Biochemist: The target is a FeoA family protein from Dickeya, with the sequence MTLEALAVGTQWRVLGFQKGSADYRKRLLALGVTPGVEFSVSRVAPLGDPIELRLRGASISVRKGEAQILILEKC

The starting antibody Fv, numbered sequentially along each chain, is VH: DVQLKQSGSSLVQPSQSLSVTCTVSGFSLTKSGIHWVRQSPGKGLEWLGVIYWDGKTDYNAAFISRLSITKDNSKSQVFFKMNSLQARDTAIYYCARDNVRGYTAFGMDYWGQGTSVTVSS VL: DIQVTQTPSSLSASLGGKVTITCKTSQDIYKLVAWYQHKPGKGPRLLIHYASTLQPGIPSRFSGSGSGRDYSFSISNLEPEDIATYYCLQELDDDTFGGGTKLEIK

This is the structural model for those sequences.
Amino acid sequence: MTLEALAVGTQWRVLGFQKGSADYRKRLLALGVTPGVEFSVSRVAPLGDPIELRLRGASISVRKGEAQILILEKC
Amino acid sequence: DVQLKQSGSSLVQPSQSLSVTCTVSGFSLTKSGIHWVRQSPGKGLEWLGVIYWDGKTDYNAAFISRLSITKDNSKSQVFFKMNSLQARDTAIYYCARDNVRGYTAFGMDYWGQGTSVTVSS
Amino acid sequence: DIQVTQTPSSLSASLGGKVTITCKTSQDIYKLVAWYQHKPGKGPRLLIHYASTLQPGIPSRFSGSGSGRDYSFSISNLEPEDIATYYCLQELDDDTFGGGTKLEIK
Repeated sequence: MTLEALAVGTQWRVLGFQKGSADYRKRLLALGVTPGVEFSVSRVAPLGDPIELRLRGASISVRKGEAQILILEKC
Repeated sequence: DVQLKQSGSSLVQPSQSLSVTCTVSGFSLTKSGIHWVRQSPGKGLEWLGVIYWDGKTDYNAAFISRLSITKDNSKSQVFFKMNSLQARDTAIYYCARDNVRGYTAFGMDYWGQGTSVTVSS
Repeated sequence: DIQVTQTPSSLSASLGGKVTITCKTSQDIYKLVAWYQHKPGKGPRLLIHYASTLQPGIPSRFSGSGSGRDYSFSISNLEPEDIATYYCLQELDDDTFGGGTKLEIK
């Protein structure tokens, strides 16, 4: 829950998900955003949405609302 | 230290409502969800619903028509209400904290002492 | 409306032995499964979350594994205090407990 902290160049580890949006949780899981994975923020669009993440050797885009459900630890 | 304290046991007449208050300490309801689970004699554990940190709720579909979970963050209290109780609703009712500490937000890590509810026939 | 089938419903095993309990789900739950121990007169105790991650303070003789729709939980080196009923819980959508497995030690 720290969209302001998700600045380009920062690196994070996924700890888990907040409950309250099963659709967002299912989408993030399907994109490979799983507990224990590390990612870096490679791009943030001008309005803060979408956010591009680099993880597992690939780039993915997530929406601001999706990112808000992540429980993260900064690396 | 984390504690969840529940209101005491009750005897409920058929068709009446059950109300249980879960008072928490050692953490904030603005940062953790609270689940409700019951243990009935023939059926084991059954998840009933949850109220999240932001006040949104999810309910087990089998109970959604008669279940209401609300909270007061400033009083550190969660309120469970279930209407139209019948004999099959005799159970021990628990509140439990969503596991937001450590690595994931999965599982219920701290549990209340339980509230024994008997529905007389 | 995710169906959870936990097997077996009861087990009998010897001290020092090993038991395995399984949960199967009606759809992929992406390892969003937790395992609980429940003893009479006490609230449930969380043992494992995210299929295989052990809660702090839980002995390493408890373990979990699985992916997709198939999950397993094992207790090795069984001790008398392990007499309990064990439940899996899926947490992908509208949390659902398995039917439980009652463990007895002979």

Structural biologist: Every structure and binding outcome we discuss is a computed prediction, not a measurement.

Biochemist: The first round changes L to Y at light position 32 and E to D at light position 91. A help, a hindrance, or neither?

Structural biologist: A predicted hindrance, so the starting design remains our parent sequence. Light L32 lies against target R25 and L29, and light E91 forms a salt bridge with target K19. The variant cannot be placed reliably, so its contacts are unknown, and neither mutation can be blamed alone.

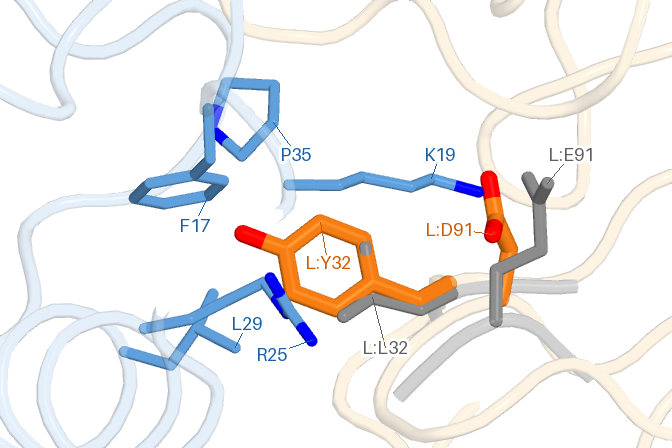
L to Y at light position 32 and E to D at light position 91 are overlaid on the parent's pose, with old side chains gray, new ones orange, and target residues including K19, R25 and L29 blue. The close-ups each come from a single predicted structure, whose polar contacts are dashed; only those that persist from model to model count as bonds in the text.

Biochemist: Could Y to N at heavy position 52 boost binding?

Structural biologist: Yes, it is predicted to, and it joins the parent sequence. The tyrosine rests on target K19 and G20, whereas asparagine hydrogen-bonds to the K19 backbone. A small amide seems to suit this loop better than a bulky ring, even though light L32 loses touch with target L29.

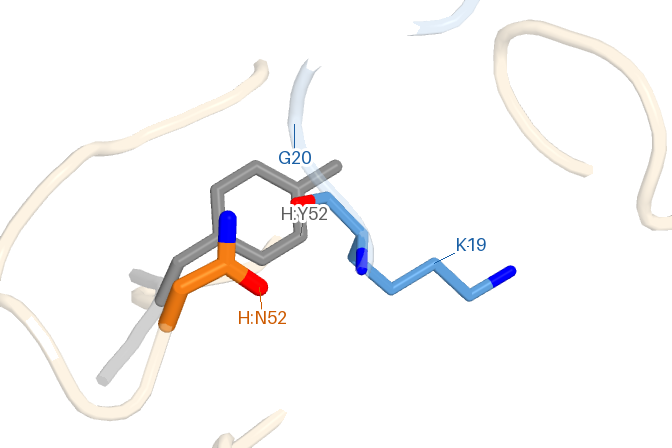
Y to N at heavy position 52 is shown beside target K19 and G20.

Biochemist: Take N to R at heavy position 52, F to L at heavy position 106 and Y to Q at light position 30. Should I expect binding to change?

Structural biologist: Expect a change for the worse, so the parent stays. Heavy R52 touches target K19 without the backbone bond, and heavy L106 loses the phenylalanine's hold on target G16 and F17. Light Q30 still meets target L29. Either loss could matter.

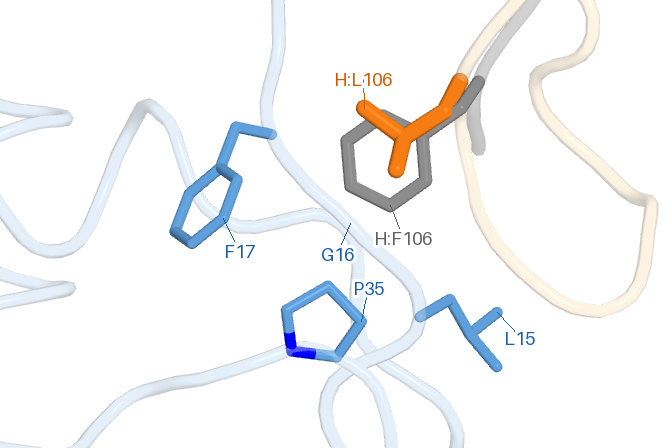
F to L at heavy position 106 is shown with target L15, G16, F17 and P35.

Biochemist: What is your verdict on N to Q at heavy position 52 with R to Q at heavy position 101?

Structural biologist: Neither help nor hindrance in the prediction, and neither is kept. Heavy Q52 retains the bond to the target K19 backbone and adds packing there, suggesting that either amide can serve. Heavy R101 only grazes target M1, and its replacement has no stable partner.

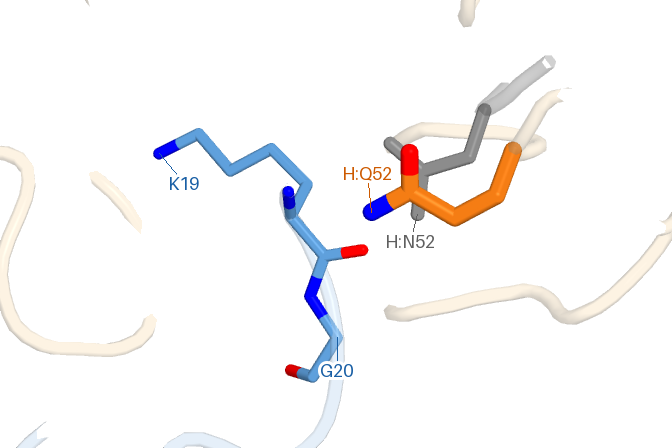
N to Q at heavy position 52 appears beside target K19 and G20.

Biochemist: Could R to N at heavy position 101 strengthen binding?

Structural biologist: No, predicted binding stays level, and the parent is unchanged. The faint contact with target M1 goes, while heavy Y103 picks up target R13. The arginine apparently contributes little here.

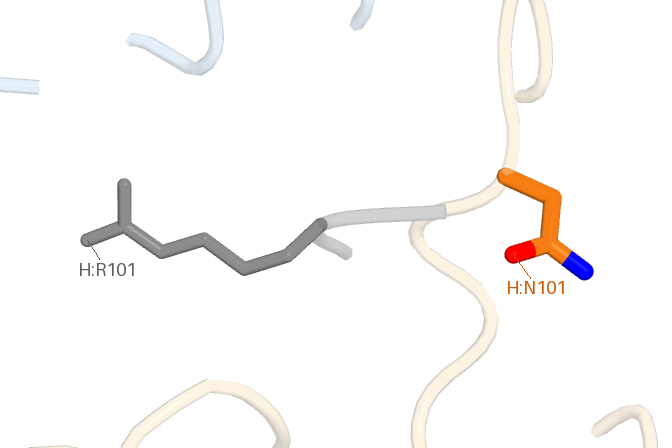
R to N at heavy position 101 is shown with the parent overlaid on the new pose and no target residue near enough to draw.

Biochemist: Would H to R at heavy position 35 leave binding intact, or change it?

Structural biologist: Leave it intact, by the prediction, and the parent keeps histidine. Both side chains lean on target K19. Arginine brings a positive charge close to that lysine, yet shows no net cost, perhaps because light E91 and D95 supply negative charge nearby.

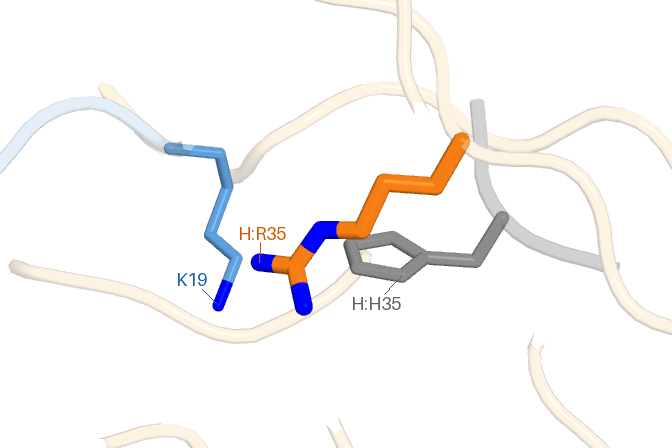
H to R at heavy position 35 is shown next to target K19.

Biochemist: Does D to N at light position 93 help, hinder, or do neither?

Structural biologist: It greatly hinders predicted binding and is dropped. The aspartate sits against A22 and K26 on the target helix, forming a salt bridge with the lysine. The variant has no dependable pose, but since asparagine is similar in size and neutral, I infer that the charge matters.

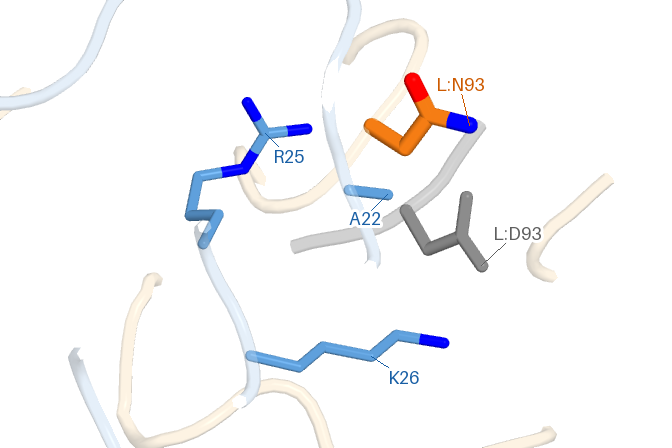
D to N at light position 93 is shown with target A22, R25 and K26.

Biochemist: Could H to L at heavy position 35 with A to P at heavy position 105 raise affinity?

Structural biologist: Yes, predicted affinity rises, and both enter the parent sequence. Heavy L35 now only brushes target K19, and heavy P105 loses the alanine's marginal contact with target L15 and F17. Heavy F106 also leaves target F17. The gains lie elsewhere: heavy N52 meets target Q18, heavy D54 hydrogen-bonds to it, and heavy D58 reaches target G20. Proline may stiffen its loop usefully, but the two mutations are not separated.

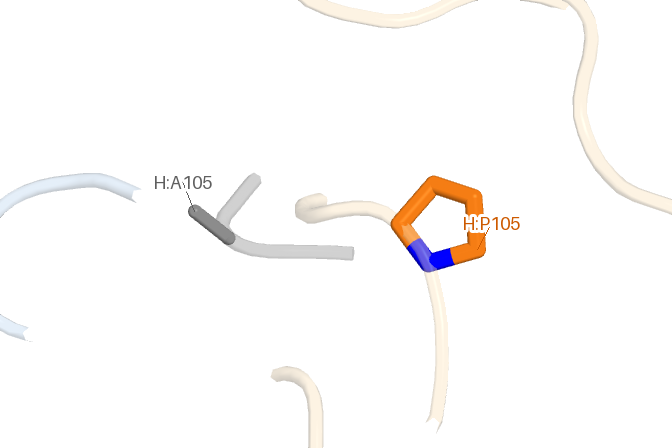
A to P at heavy position 105 is shown with the parent overlaid on the new pose and no target residue within drawing range.

Biochemist: Should I expect D to E at heavy position 58 to alter binding?

Structural biologist: Expect it to weaken, so aspartate stays. Glutamate still touches target G20 and adds a hydrogen bond to its backbone, but the binder shifts, and heavy N52 and D54 lose their contacts with target Q18. The longer side chain seems to cost more than it gains.

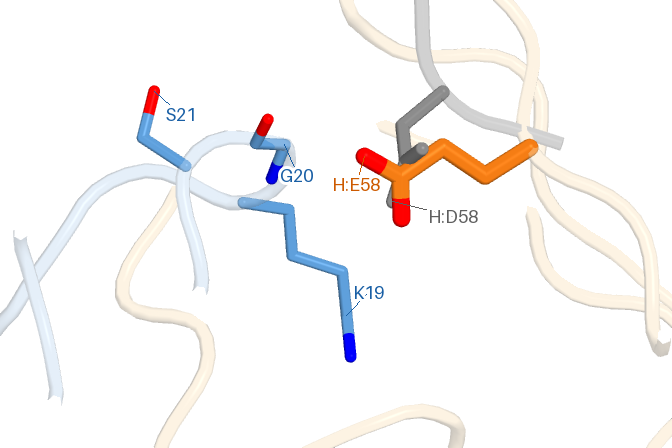
D to E at heavy position 58 appears with target K19, G20 and S21.

Biochemist: How do you judge L to R at heavy position 35, W to D at heavy position 53 and R to G at heavy position 101 together?

Structural biologist: A large predicted help, and all are carried forward. Heavy R35 packs more fully against target K19 despite their like charges. Heavy W53 covers target Q18 and I71, whereas aspartate just skims Q18, and heavy G101 gives up a faint touch on target I71.

Elsewhere, heavy T104 gains a backbone-to-backbone hydrogen bond with target L15, heavy Y103 reaches target G36, and heavy P105 meets target K19. Heavy N52 releases target Q18, and light L32 releases target R25. Glycine may let the heavy CDR3 loop settle against the target strand, though no single mutation can take the credit.

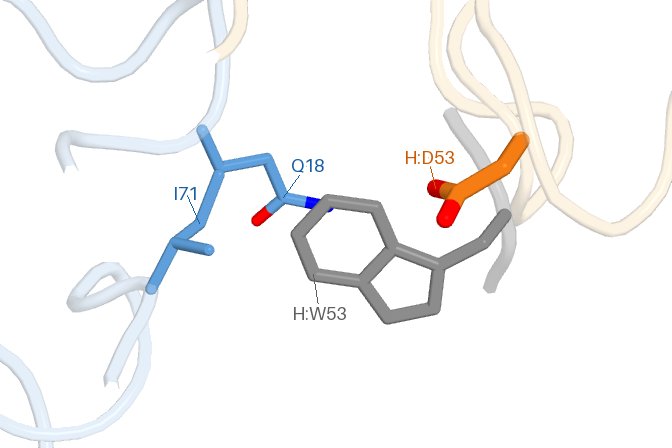
W to D at heavy position 53 is shown with target Q18 and I71.

Biochemist: Could G to L at heavy position 102 with T to W at heavy position 104 boost binding?

Structural biologist: No, predicted binding falls sharply, and both are discarded. Heavy L102 loses the glycine's slight contact with target L15, and heavy W104 merely grazes that residue, without the backbone bond. Heavy D54 and P105 also lose target Q18 and K19, respectively. Added bulk may keep the loop from seating.

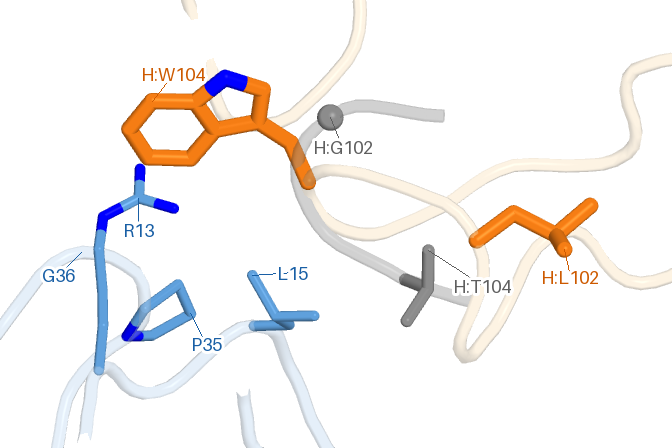
G to L at heavy position 102 and T to W at heavy position 104 are shown near target R13, L15, P35 and G36, with the parent overlaid on the new pose.

Biochemist: Does D to T at light position 95 preserve binding, or change it?

Structural biologist: It makes predicted binding much worse, so the parent stands. The aspartate's salt bridge to target K19 goes, and neutral threonine finds no lasting contact. The binder shifts, and heavy N52, D54 and D58 lose their holds on the target loop from Q18 to G20. That charge pair appears to anchor the wider interface.

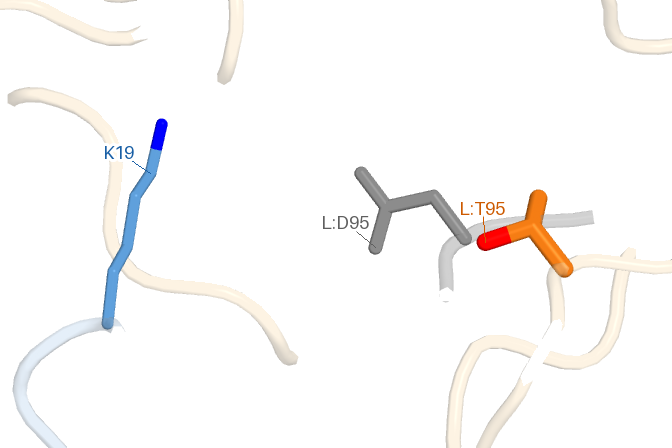
D to T at light position 95 is shown beside target K19.

Biochemist: And E to D at light position 91 alone: help, hindrance, or neither?

Structural biologist: A severe predicted hindrance, so glutamate stays. Both acids form the salt bridge with target K19. However, heavy Y103 loses target P35 and G36, and heavy T104 loses its bond to target L15, while heavy V100 gains target I71. Keeping the bridge with a shorter side chain may disturb the neighbouring heavy loop.

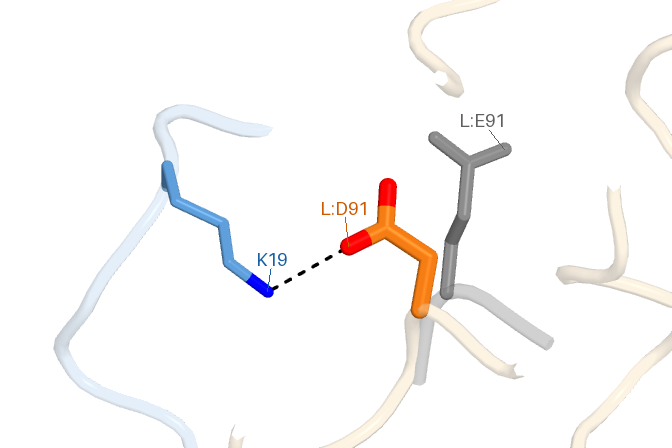
E to D at light position 91 appears next to target K19.

Biochemist: Could N to Y at heavy position 52 improve binding in this parent sequence?

Structural biologist: No, modelled binding drops steeply, and asparagine remains. Tyrosine trades the target K19 backbone bond for packing. Heavy D54, D58 and Y103 lose target Q18, G20 and P35, respectively. Heavy Y103 gains target I71 and heavy T104 bonds to the target F17 backbone, apparently without compensating. This agrees with the second round.

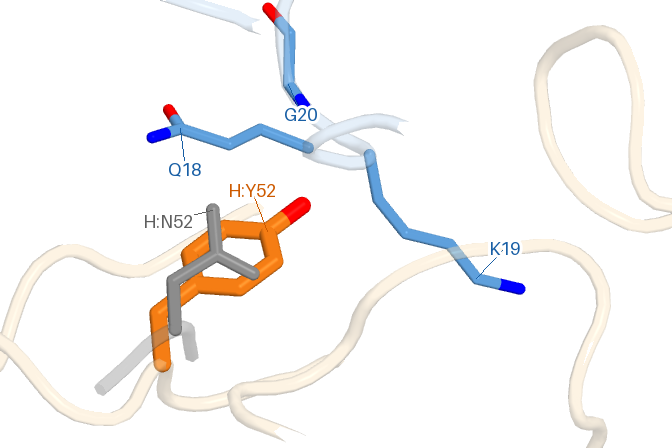
N to Y at heavy position 52 is shown with target Q18, K19 and G20.

Biochemist: Should I expect any change from N to T at heavy position 52 with Y to F at light position 50?

Structural biologist: Expect much weaker binding, and neither is kept. Heavy T52 scarcely reaches target K19 and lacks the backbone bond. Light F50 still rests on target P35 but has no hydroxyl to bond with its backbone. Heavy D54, D58 and Y103 lose the same contacts as in the previous round. Either mutation could be responsible.

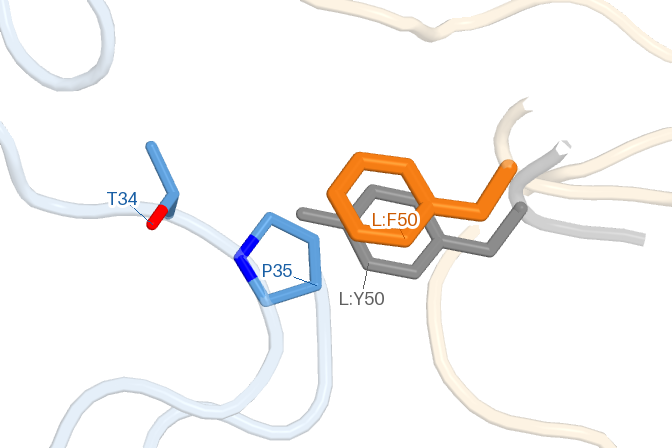
Y to F at light position 50 is shown beside target T34 and P35.

Biochemist: What is the verdict on N to K at heavy position 52, P to Q at heavy position 105 and L to F at light position 92?

Structural biologist: A major predicted hindrance, so the parent is retained. There, heavy N52 and P105 engage target K19, while light L92 touches target K26 and hydrogen-bonds through its own backbone to target R25. The variant's placement is too uncertain for contacts to explain the result.

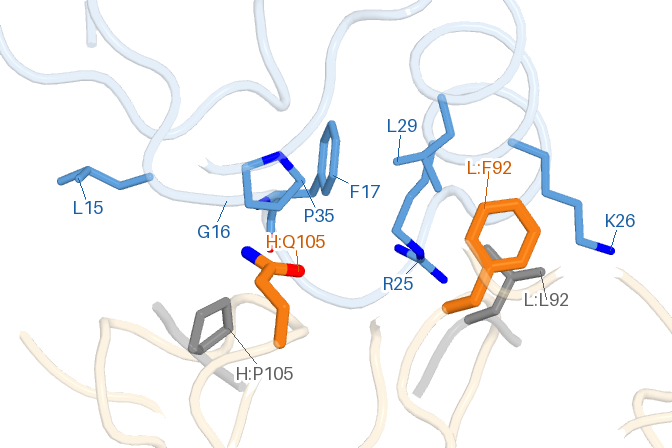
P to Q at heavy position 105 and L to F at light position 92 are overlaid on the parent's pose, with target residues including L15, F17, R25 and K26.

Biochemist: Could P to A at heavy position 105 with Y to S at light position 30 boost binding?

Structural biologist: No, the pair is predicted to reduce it and is not adopted. Heavy A105 exchanges target K19 for packing on target L15 and I71 and a backbone bond with L15. Meanwhile, heavy T104 loses its own bond there, and heavy Y103 leaves target L15 and P35. Heavy N52 gains target Q18, and light S30 still touches target L29. The rearranged loop may be the cost, but so may the missing light-chain ring.

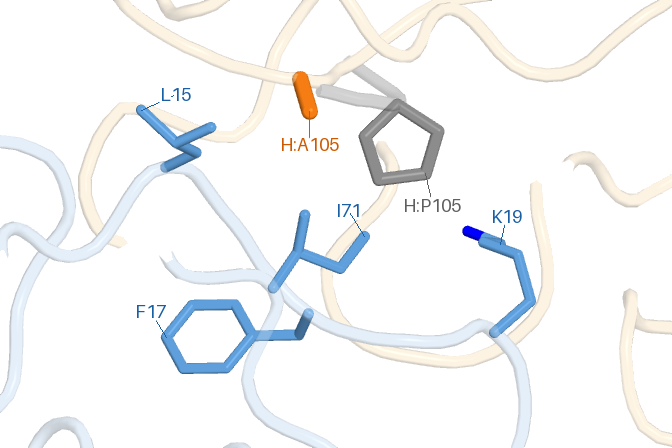
P to A at heavy position 105 is shown with target L15, F17, K19 and I71.

Biochemist: Which design comes out best overall?

Structural biologist: The one from the tenth round: VH: DVQLKQSGSSLVQPSQSLSVTCTVSGFSLTKSGIRWVRQSPGKGLEWLGVINDDGKTDYNAAFISRLSITKDNSKSQVFFKMNSLQARDTAIYYCARDNVGGYTPFGMDYWGQGTSVTVSS VL: DIQVTQTPSSLSASLGGKVTITCKTSQDIYKLVAWYQHKPGKGPRLLIHYASTLQPGIPSRFSGSGSGRDYSFSISNLEPEDIATYYCLQELDDDTFGGGTKLEIK

It differs from the start by heavy R35, N52, D53, G101 and P105. It is predicted to bind far better, with a confidently modelled interface.

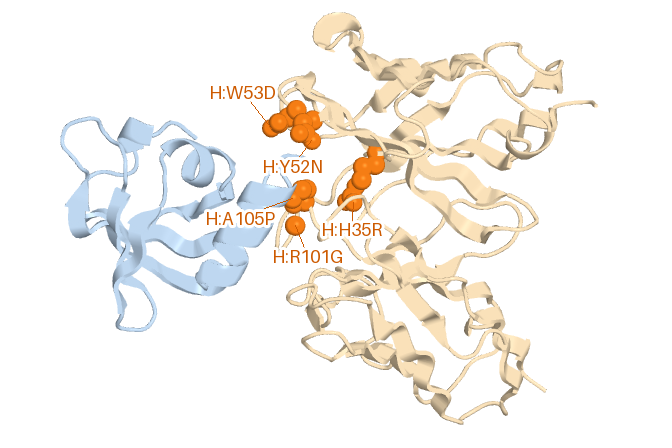
The whole final complex is shown with the target pale blue, the binder pale orange, and side chains that differ from the start as orange spheres.

Biochemist: So what does this target want from a binder?

Structural biologist: The predictions favor acids facing its lysines: light E91 and D95 for target K19, and light D93 for target K26. Along the target loop from Q18 to G20, they favor compact polar residues, with an amide at heavy position 52 and aspartates at heavy positions 54 and 58.

They also favor a heavy CDR3 loop that lays the T104 backbone against target L15. The rings of heavy Y103, heavy F106 and light Y50 gather around target P35, while light Y30 and L92 meet the target helix, though none of these is tested alone.

They argue against neutralizing light D93 or D95, shortening light E91, lengthening heavy D58, placing tyrosine at heavy position 52, or enlarging heavy positions 102 and 104 together.